The target is a DUF2441 domain-containing protein from Muribaculaceae, or possibly one domain of it: MSQADCNNKPKLNMGVLNDVSGVIVYHVVRIPKRQYEVNEPFEFPISERDFSSAPSYKQEAENLLEQARLNEFPEYPSRKDCLFVARNREDMDAWIHYKYRDDCDFVLYKILLEKGKLIWLDTEWYEGAAELLAPDNIVLTHNKTLPECISNYWNGVPYRKNGYGLIEGLFYGTAKILSKDKYQIRNRKIIKA

The starting design was a 63-residue minibinder: VQELLEAVHDRFGPGGPLDDELDYLRAEARRRGLSAAEVREAERLLRQVNRRQDAEAEPRDWR

The two are predicted to dock like this:
Amino acid sequence: MSQADCNNKPKLNMGVLNDVSGVIVYHVVRIPKRQYEVNEPFEFPISERDFSSAPSYKQEAENLLEQARLNEFPEYPSRKDCLFVARNREDMDAWIHYKYRDDCDFVLYKILLEKGKLIWLDTEWYEGAAELLAPDNIVLTHNKTLPECISNYWNGVPYRKNGYGLIEGLFYGTAKILSKDKYQIRNRKIIKA
Amino acid sequence: VQELLEAVHDRFGPGGPLDDELDYLRAEARRRGLSAAEVREAERLLRQVNRRQDAEAEPRDWR
Repeated sequence: MSQADCNNKPKLNMGVLNDVSGVIVYHVVRIPKRQYEVNEPFEFPISERDFSSAPSYKQEAENLLEQARLNEFPEYPSRKDCLFVARNREDMDAWIHYKYRDDCDFVLYKILLEKGKLIWLDTEWYEGAAELLAPDNIVLTHNKTLPECISNYWNGVPYRKNGYGLIEGLFYGTAKILSKDKYQIRNRKIIKA
Repeated sequence: VQELLEAVHDRFGPGGPLDDELDYLRAEARRRGLSAAEVREAERLLRQVNRRQDAEAEPRDWR
């Protein structure tokens, strides 16, 4: 008798563009960037993000990803003007630790995606691309090429042998804020304000 | 040294907290029997990668 198959959890549907309605997701914004209010509606895409403060190799990685999107997946949300979301709090916490390496204050939003397009992708492919382009020649993405990183990102391929690495959602559509809470990073710890 | 850094990357990905990454690196180096010099070099490279990551602006916030 097979016992293991009865206990399998539903798979995350990576790399498939979905029409969504009524999905709850998470997002964080560093203070003092603009804050949205509970029940404030918003729509994506919005104006393009300003990457000019990022290192040149990160800007190049973003440009390569966008060119591949335009060529092969033009219906997918663009990283340049989409809403980035995390599917649950565990993934959001992983994102917070990755994203906020110095002490800072931030707002955590719980967001209702009212209607739109959503795709789940593995951010580690983007980080691998950026690493391959970085000038310090310290490459931890030892068995991957730059074209492979770009292609696997958009195809929703799992980065790790045993699953997905750092999952992000790209969303276009209408949404509203369900709740917001202030948090802090202090000595690498997440503390509710 | 490279194999140790790859093990850290396999465990933590691009965003692990540095202290946790260093703890894992030291434990793994001990299991592999690496010399003190090899460990110091691996730590130096891991810190360098971490500083590269810290220097990057993260543009995913919406405006």

The site on the target included a loop with exposed hydrophobic residues, running from Ala134 to Asn143, and helical surfaces bearing Tyr57, Lys58, Tyr98 and several glutamates. Loops carrying Arg101, Arg160 and Arg188 added positive charge. Every structure and change in binding described here was computed, and none was measured. The starting design had no reliable placement on the target.

The first candidate combined Gly13Pro with Asp54Trp and was predicted to bind better. A defined complex emerged, with binder Pro13, in a loop, against target Arg160, and Trp54, in the third helix, against target Tyr100 and Arg101. Proline stiffens a loop and tryptophan offers a broad packing face, so either might have helped. This became the incumbent, the design on which further edits were made.

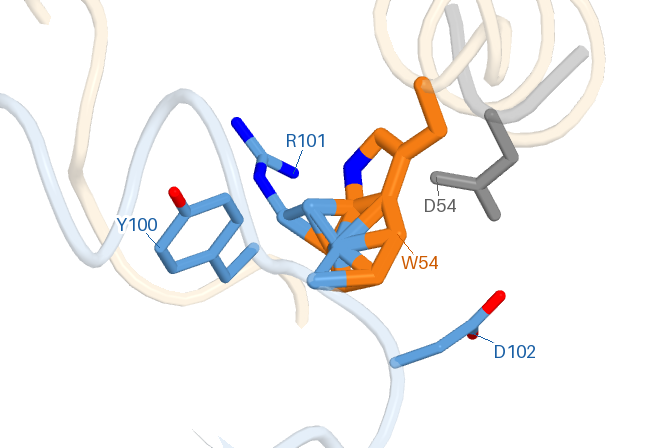
Asp54Trp beside target Tyr100, Arg101 and Asp102, with the old side chain gray, the new one orange and target residues blue. Only one of the repeated predictions is pictured each time, with dashes for its possible hydrogen bonds; the text counts only contacts that most of the models share.

With Glu6Asp, His9Asn and Asp61Ser, predicted binding was far weaker. In the binder's first helix, Glu6 had rested on target His142, while His9 had packed on Leu140 and hydrogen-bonded to Tyr159. Binder Asp61 had formed salt bridges with target Arg30, Lys33 and Lys99. No dependable pose remained, perhaps because the edits disturbed both ends of the binder at once.

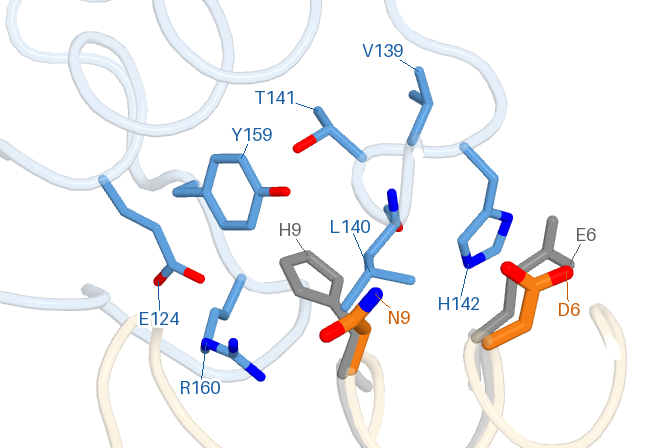
His9Asn and Glu6Asp, laid onto the earlier pose, near target Leu140, His142, Tyr159 and Arg160.

Glu56Gln alone was predicted to bind worse. Binder Glu56, in the third helix, had made no consistent contact with the target, yet the amide left the placement uncertain. The contacts did not explain this, although a longer-range attraction to nearby target lysines may have been lost.

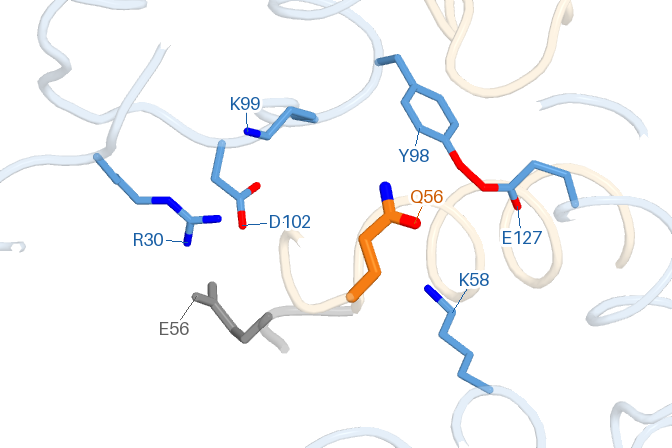
Glu56Gln, laid onto the earlier pose, with target Lys58, Tyr98, Lys99 and Glu127.

Arg52Tyr and Ala57Gly, both in the third helix, weakened predicted binding greatly. Binder Arg52 had formed salt bridges with target Glu131 and Asp136 and a hydrogen bond to the Ile138 backbone, while Ala57 had lain against target Ser53 and Ala54. Tyrosine cannot replace that charge and glycine tends to loosen helices, so either could account for the loss of a settled pose.

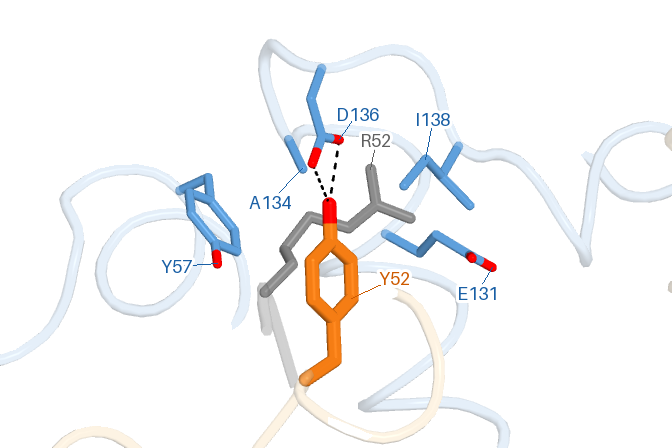
Arg52Tyr among target Tyr57, Glu131, Ala134, Asp136 and Ile138.

Next came Glu6Tyr, for which predicted binding was stronger. The binder's glutamate had packed only on target His142, whereas the tyrosine covered Leu140 as well. A flat ring probably suited this partly hydrophobic surface better than a carboxylate. Binder Pro13 also gained contact with target Gly165, and the edit was kept.

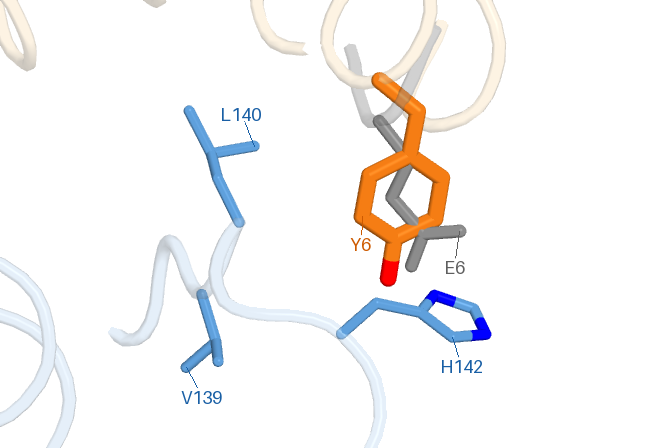
Glu6Tyr against target Val139, Leu140 and His142.

The candidate carrying Ala57Arg and Pro59Phe was predicted to bind better. Binder residue 57 exchanged packing on target Phe51 for a salt bridge with Asp102. Pro59 had only grazed target Arg49, but Phe59 lay against Phe51, Ala54, Lys58 and Glu62, plausibly burying more surface. The pose shifted, bringing binder Glu56 onto target Lys58 and Asp10 onto target His142, so the gain could not be assigned to one edit. Both entered the incumbent.

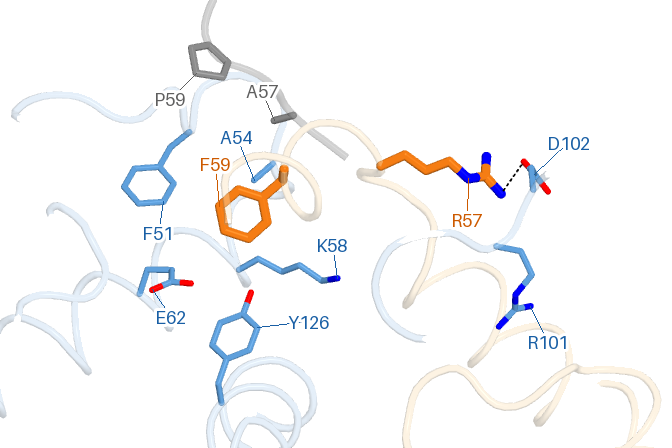
Pro59Phe and Ala57Arg, with the old binder laid onto the new pose, near target Phe51, Ala54, Lys58, Glu62 and Asp102.

Pro14Arg and Pro17Arg, in the binder's loop, together strengthened predicted binding. Pro14 had packed on target Tyr98, Glu124 and Leu166. Arg14 stayed against Tyr98 and added salt bridges to Glu124 and Glu131 and a hydrogen bond to Tyr159. Binder Arg17 lay on target Arg188, as the proline had, though now with like charges close together. Matching the acidic patch seems the likelier benefit, but the edits were tested and retained as a pair.

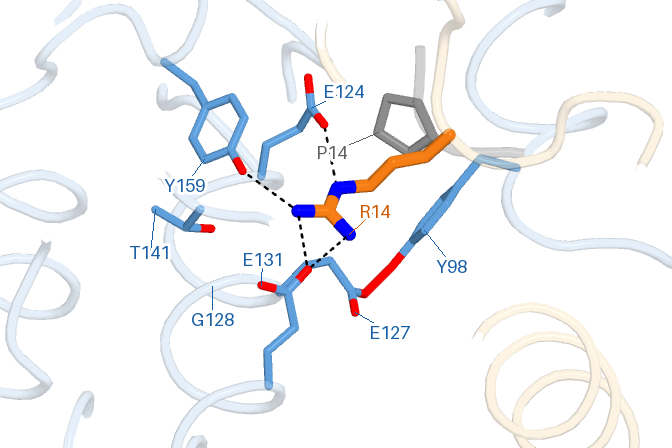
Pro14Arg with target Tyr98, Glu124, Glu127, Glu131 and Tyr159.

Arg11Lys with Glu58Ala left predicted binding essentially unchanged. Neither original binder residue had a persistent target contact; Lys11 made none either, and Ala58 only brushed target Arg101. Binder Gln48 lost its contact with target Asp136 at no evident cost. The incumbent stayed.

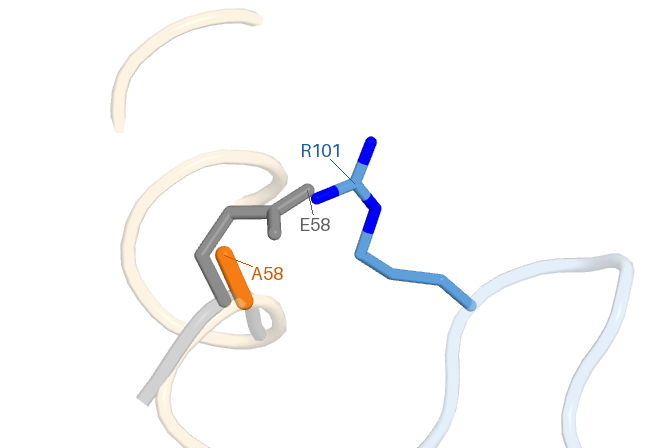
Glu58Ala near target Arg101.

When Glu58Ala was paired with Gln48Arg, the candidate was predicted to bind much worse. In the third helix, Gln48 had packed on target Asp136 and Ile138, whereas Arg48 touched only Ile138, and Ala58 made no lasting contact. The pose moved, and binder Arg14 lost its links to target Glu131 and Tyr159. Since Glu58Ala had just been tolerated, suspicion fell on Arg48, even though an acidic target residue was close by.

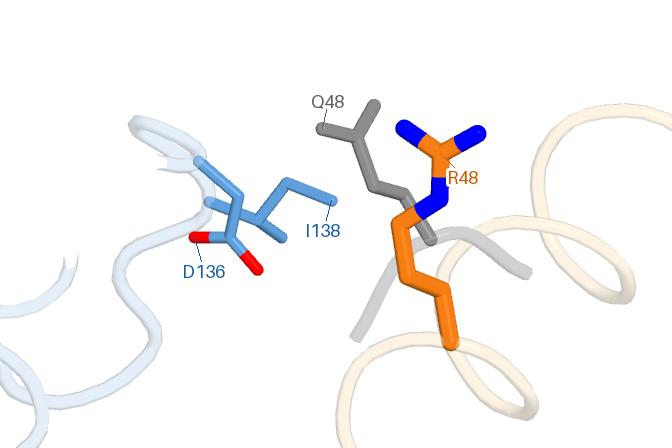
Gln48Arg beside target Asp136 and Ile138.

For Gln48Lys with Phe59Ser, predicted binding was weaker. Binder Lys48 likewise touched only target Ile138. Phe59 had by then settled across target Ser53, Ala54 and Pro55, and the serine reached just Ala54. The smaller packing surface, the positive charge at position 48, or both may have been responsible.

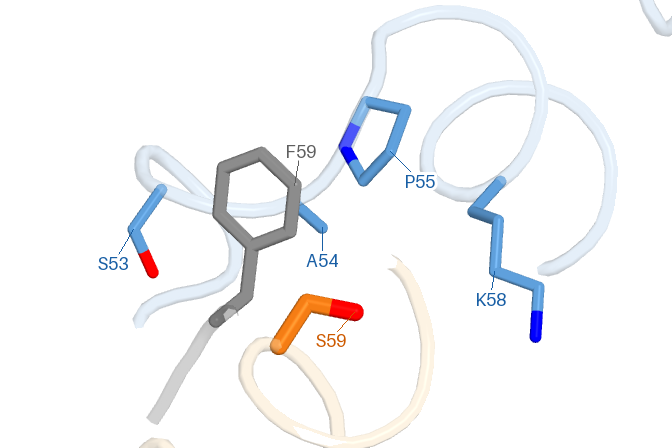
Phe59Ser near target Ser53, Ala54, Pro55 and Lys58.

Gly16Ser, Trp54Asp and Arg60Gly gave a candidate predicted to bind better. Binder residue 16 skimmed target Arg188 before and after. Restoring Asp54 gave up most of the packing on target Arg101, so the tryptophan was dispensable in this setting. Binder Arg60 had sat close to target Lys33, whereas Gly60 merely grazed Lys99, and binder Arg57 gained packing on target Tyr100. Less positive charge beside a basic surface is a plausible explanation, though no edit was isolated. All three were carried forward.

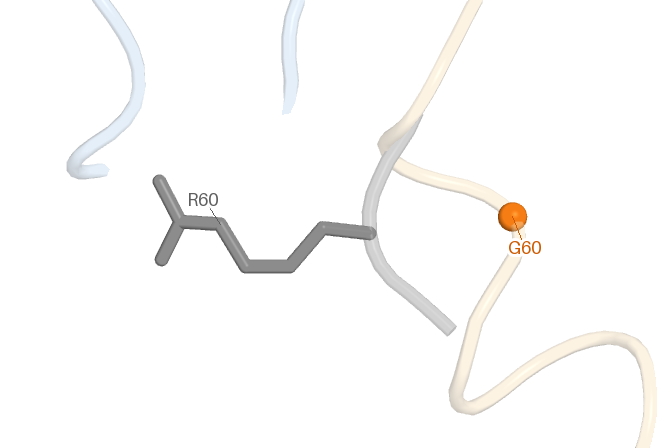
Arg60Gly, with the old binder laid onto the new pose and no target residue near enough to be drawn.

On its own, Tyr6Ile weakened predicted binding. The isoleucine kept target His142 but lost Leu140, and binder Asp10 lost its hydrogen bond to His142. Hydrophobicity alone was apparently insufficient, and the reach of the ring seemed to matter.

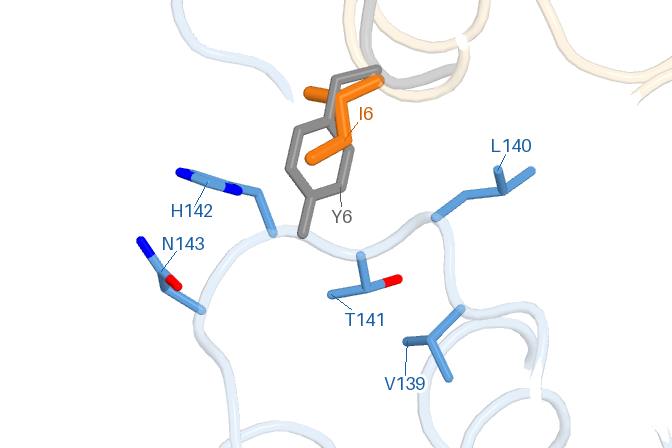
Tyr6Ile beside target Leu140, Thr141 and His142.

A candidate with Asp10Ile, Leu45Glu and Glu56Lys was predicted to bind far worse. Binder Asp10 had hydrogen-bonded to target His142, Leu45 had packed on target Ile138, and Glu56 had engaged target Tyr57 and formed a salt bridge with Lys58. The edits removed a polar partner, put charge against a hydrophobic side chain and reversed one charge of an ion pair. Any of these might explain why no credible pose was found.

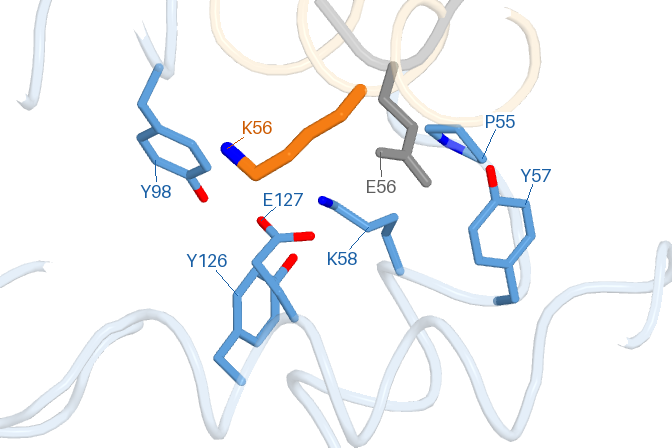
Glu56Lys, laid onto the earlier pose, near target Tyr57, Lys58 and Glu127.

Predicted binding was also much weaker with Tyr6Ala, Gly15Ile and Arg17Lys. Binder Ala6 touched target His142 but not Leu140. In the loop, Gly15 had made a backbone hydrogen bond to target Arg188, whereas Ile15 packed on Ala94, His97 and Tyr98, and Lys17 scarcely reached Arg188. The new packing evidently did not offset losing the ring and the loop's hold on Arg188.

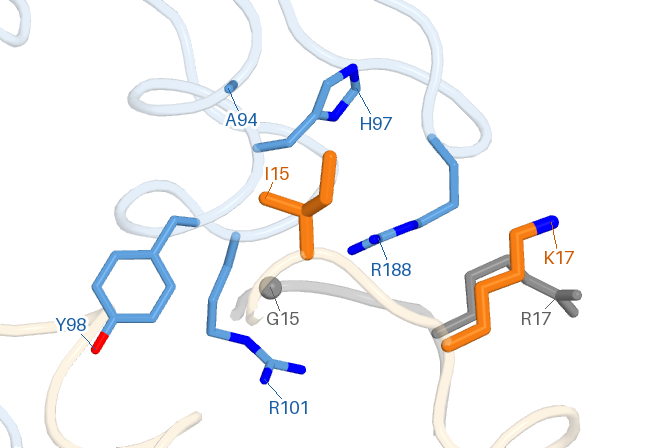
Gly15Ile and Arg17Lys with target Ala94, His97, Tyr98 and Arg188.

Tyr6Met with Asp54Gln was predicted to bind worse. Binder Met6 again contacted target His142 without Leu140, and residue 54 lost its faint contact with target Arg101. This fitted a preference for the ring at position 6, although the lost charge at 54 may have contributed.

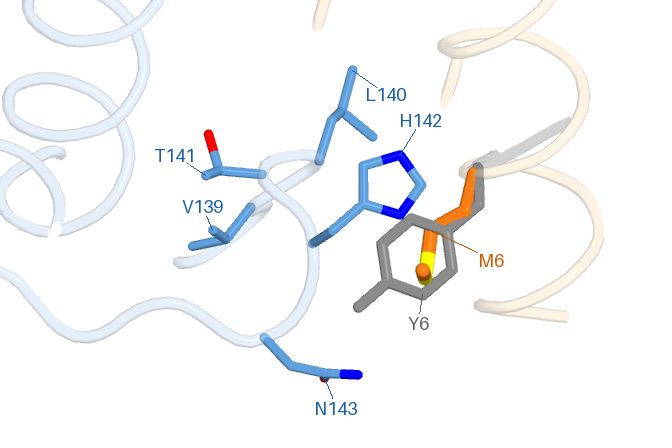
Tyr6Met near target Leu140, Thr141 and His142.

Arg57Ser made no appreciable difference to predicted binding. Binder Arg57 had hydrogen-bonded to the backbone of target Tyr98 and lain along Lys99, Tyr100 and Arg101, while the serine kept only Arg101. New contacts from binder Asn50 and Gln53 to target Arg101 may have compensated. The incumbent kept its arginine.

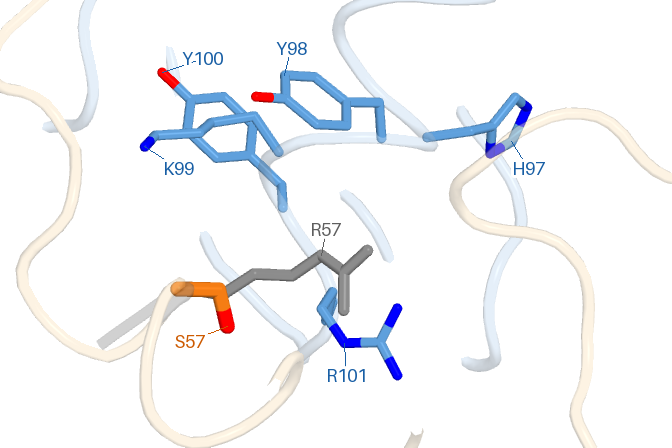
Arg57Ser with target Tyr98, Lys99, Tyr100 and Arg101.

The best design overall was thus the one that emerged from Gly16Ser, Trp54Asp and Arg60Gly. It had a confidently modelled interface and was predicted to bind far better than the start, from which it differed by Glu6Tyr, Gly13Pro, Pro14Arg, Gly16Ser, Pro17Arg, Ala57Arg, Pro59Phe and Arg60Gly.

Its sequence was: VQELLYAVHDRFPRGSRLDDELDYLRAEARRRGLSAAEVREAERLLRQVNRRQDAEREFGDWR

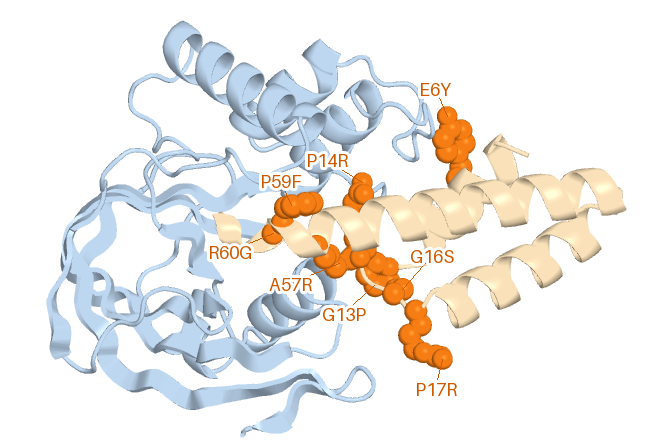
The final complex, with the target pale blue, the binder pale orange and side chains that differ from the start as orange spheres.

For this target, the predictions favor an aromatic ring at binder position 6, spanning target Leu140 and His142, and an acid at 56, which ended up paired with target Lys58. Single edits supported both. Grouped edits suggested arginine at 14 for target Glu124 and Glu131, arginine at 52 for Asp136, and a broad hydrophobic side chain at 59 over Ser53 to Pro55. They were also consistent with keeping binder His9 and Asp10 as hydrogen-bond partners for target Tyr159 and His142, Gly15 for its backbone bond to Arg188, and Leu45 against Ile138. Binder positions 11, 57 and 58 tolerated the substitutions in the neutral candidates, and 54 needed no large side chain. The predictions argue against aliphatic replacements at 6, against removing the acid at 56 and, less directly, against positive charge at 48 or 60.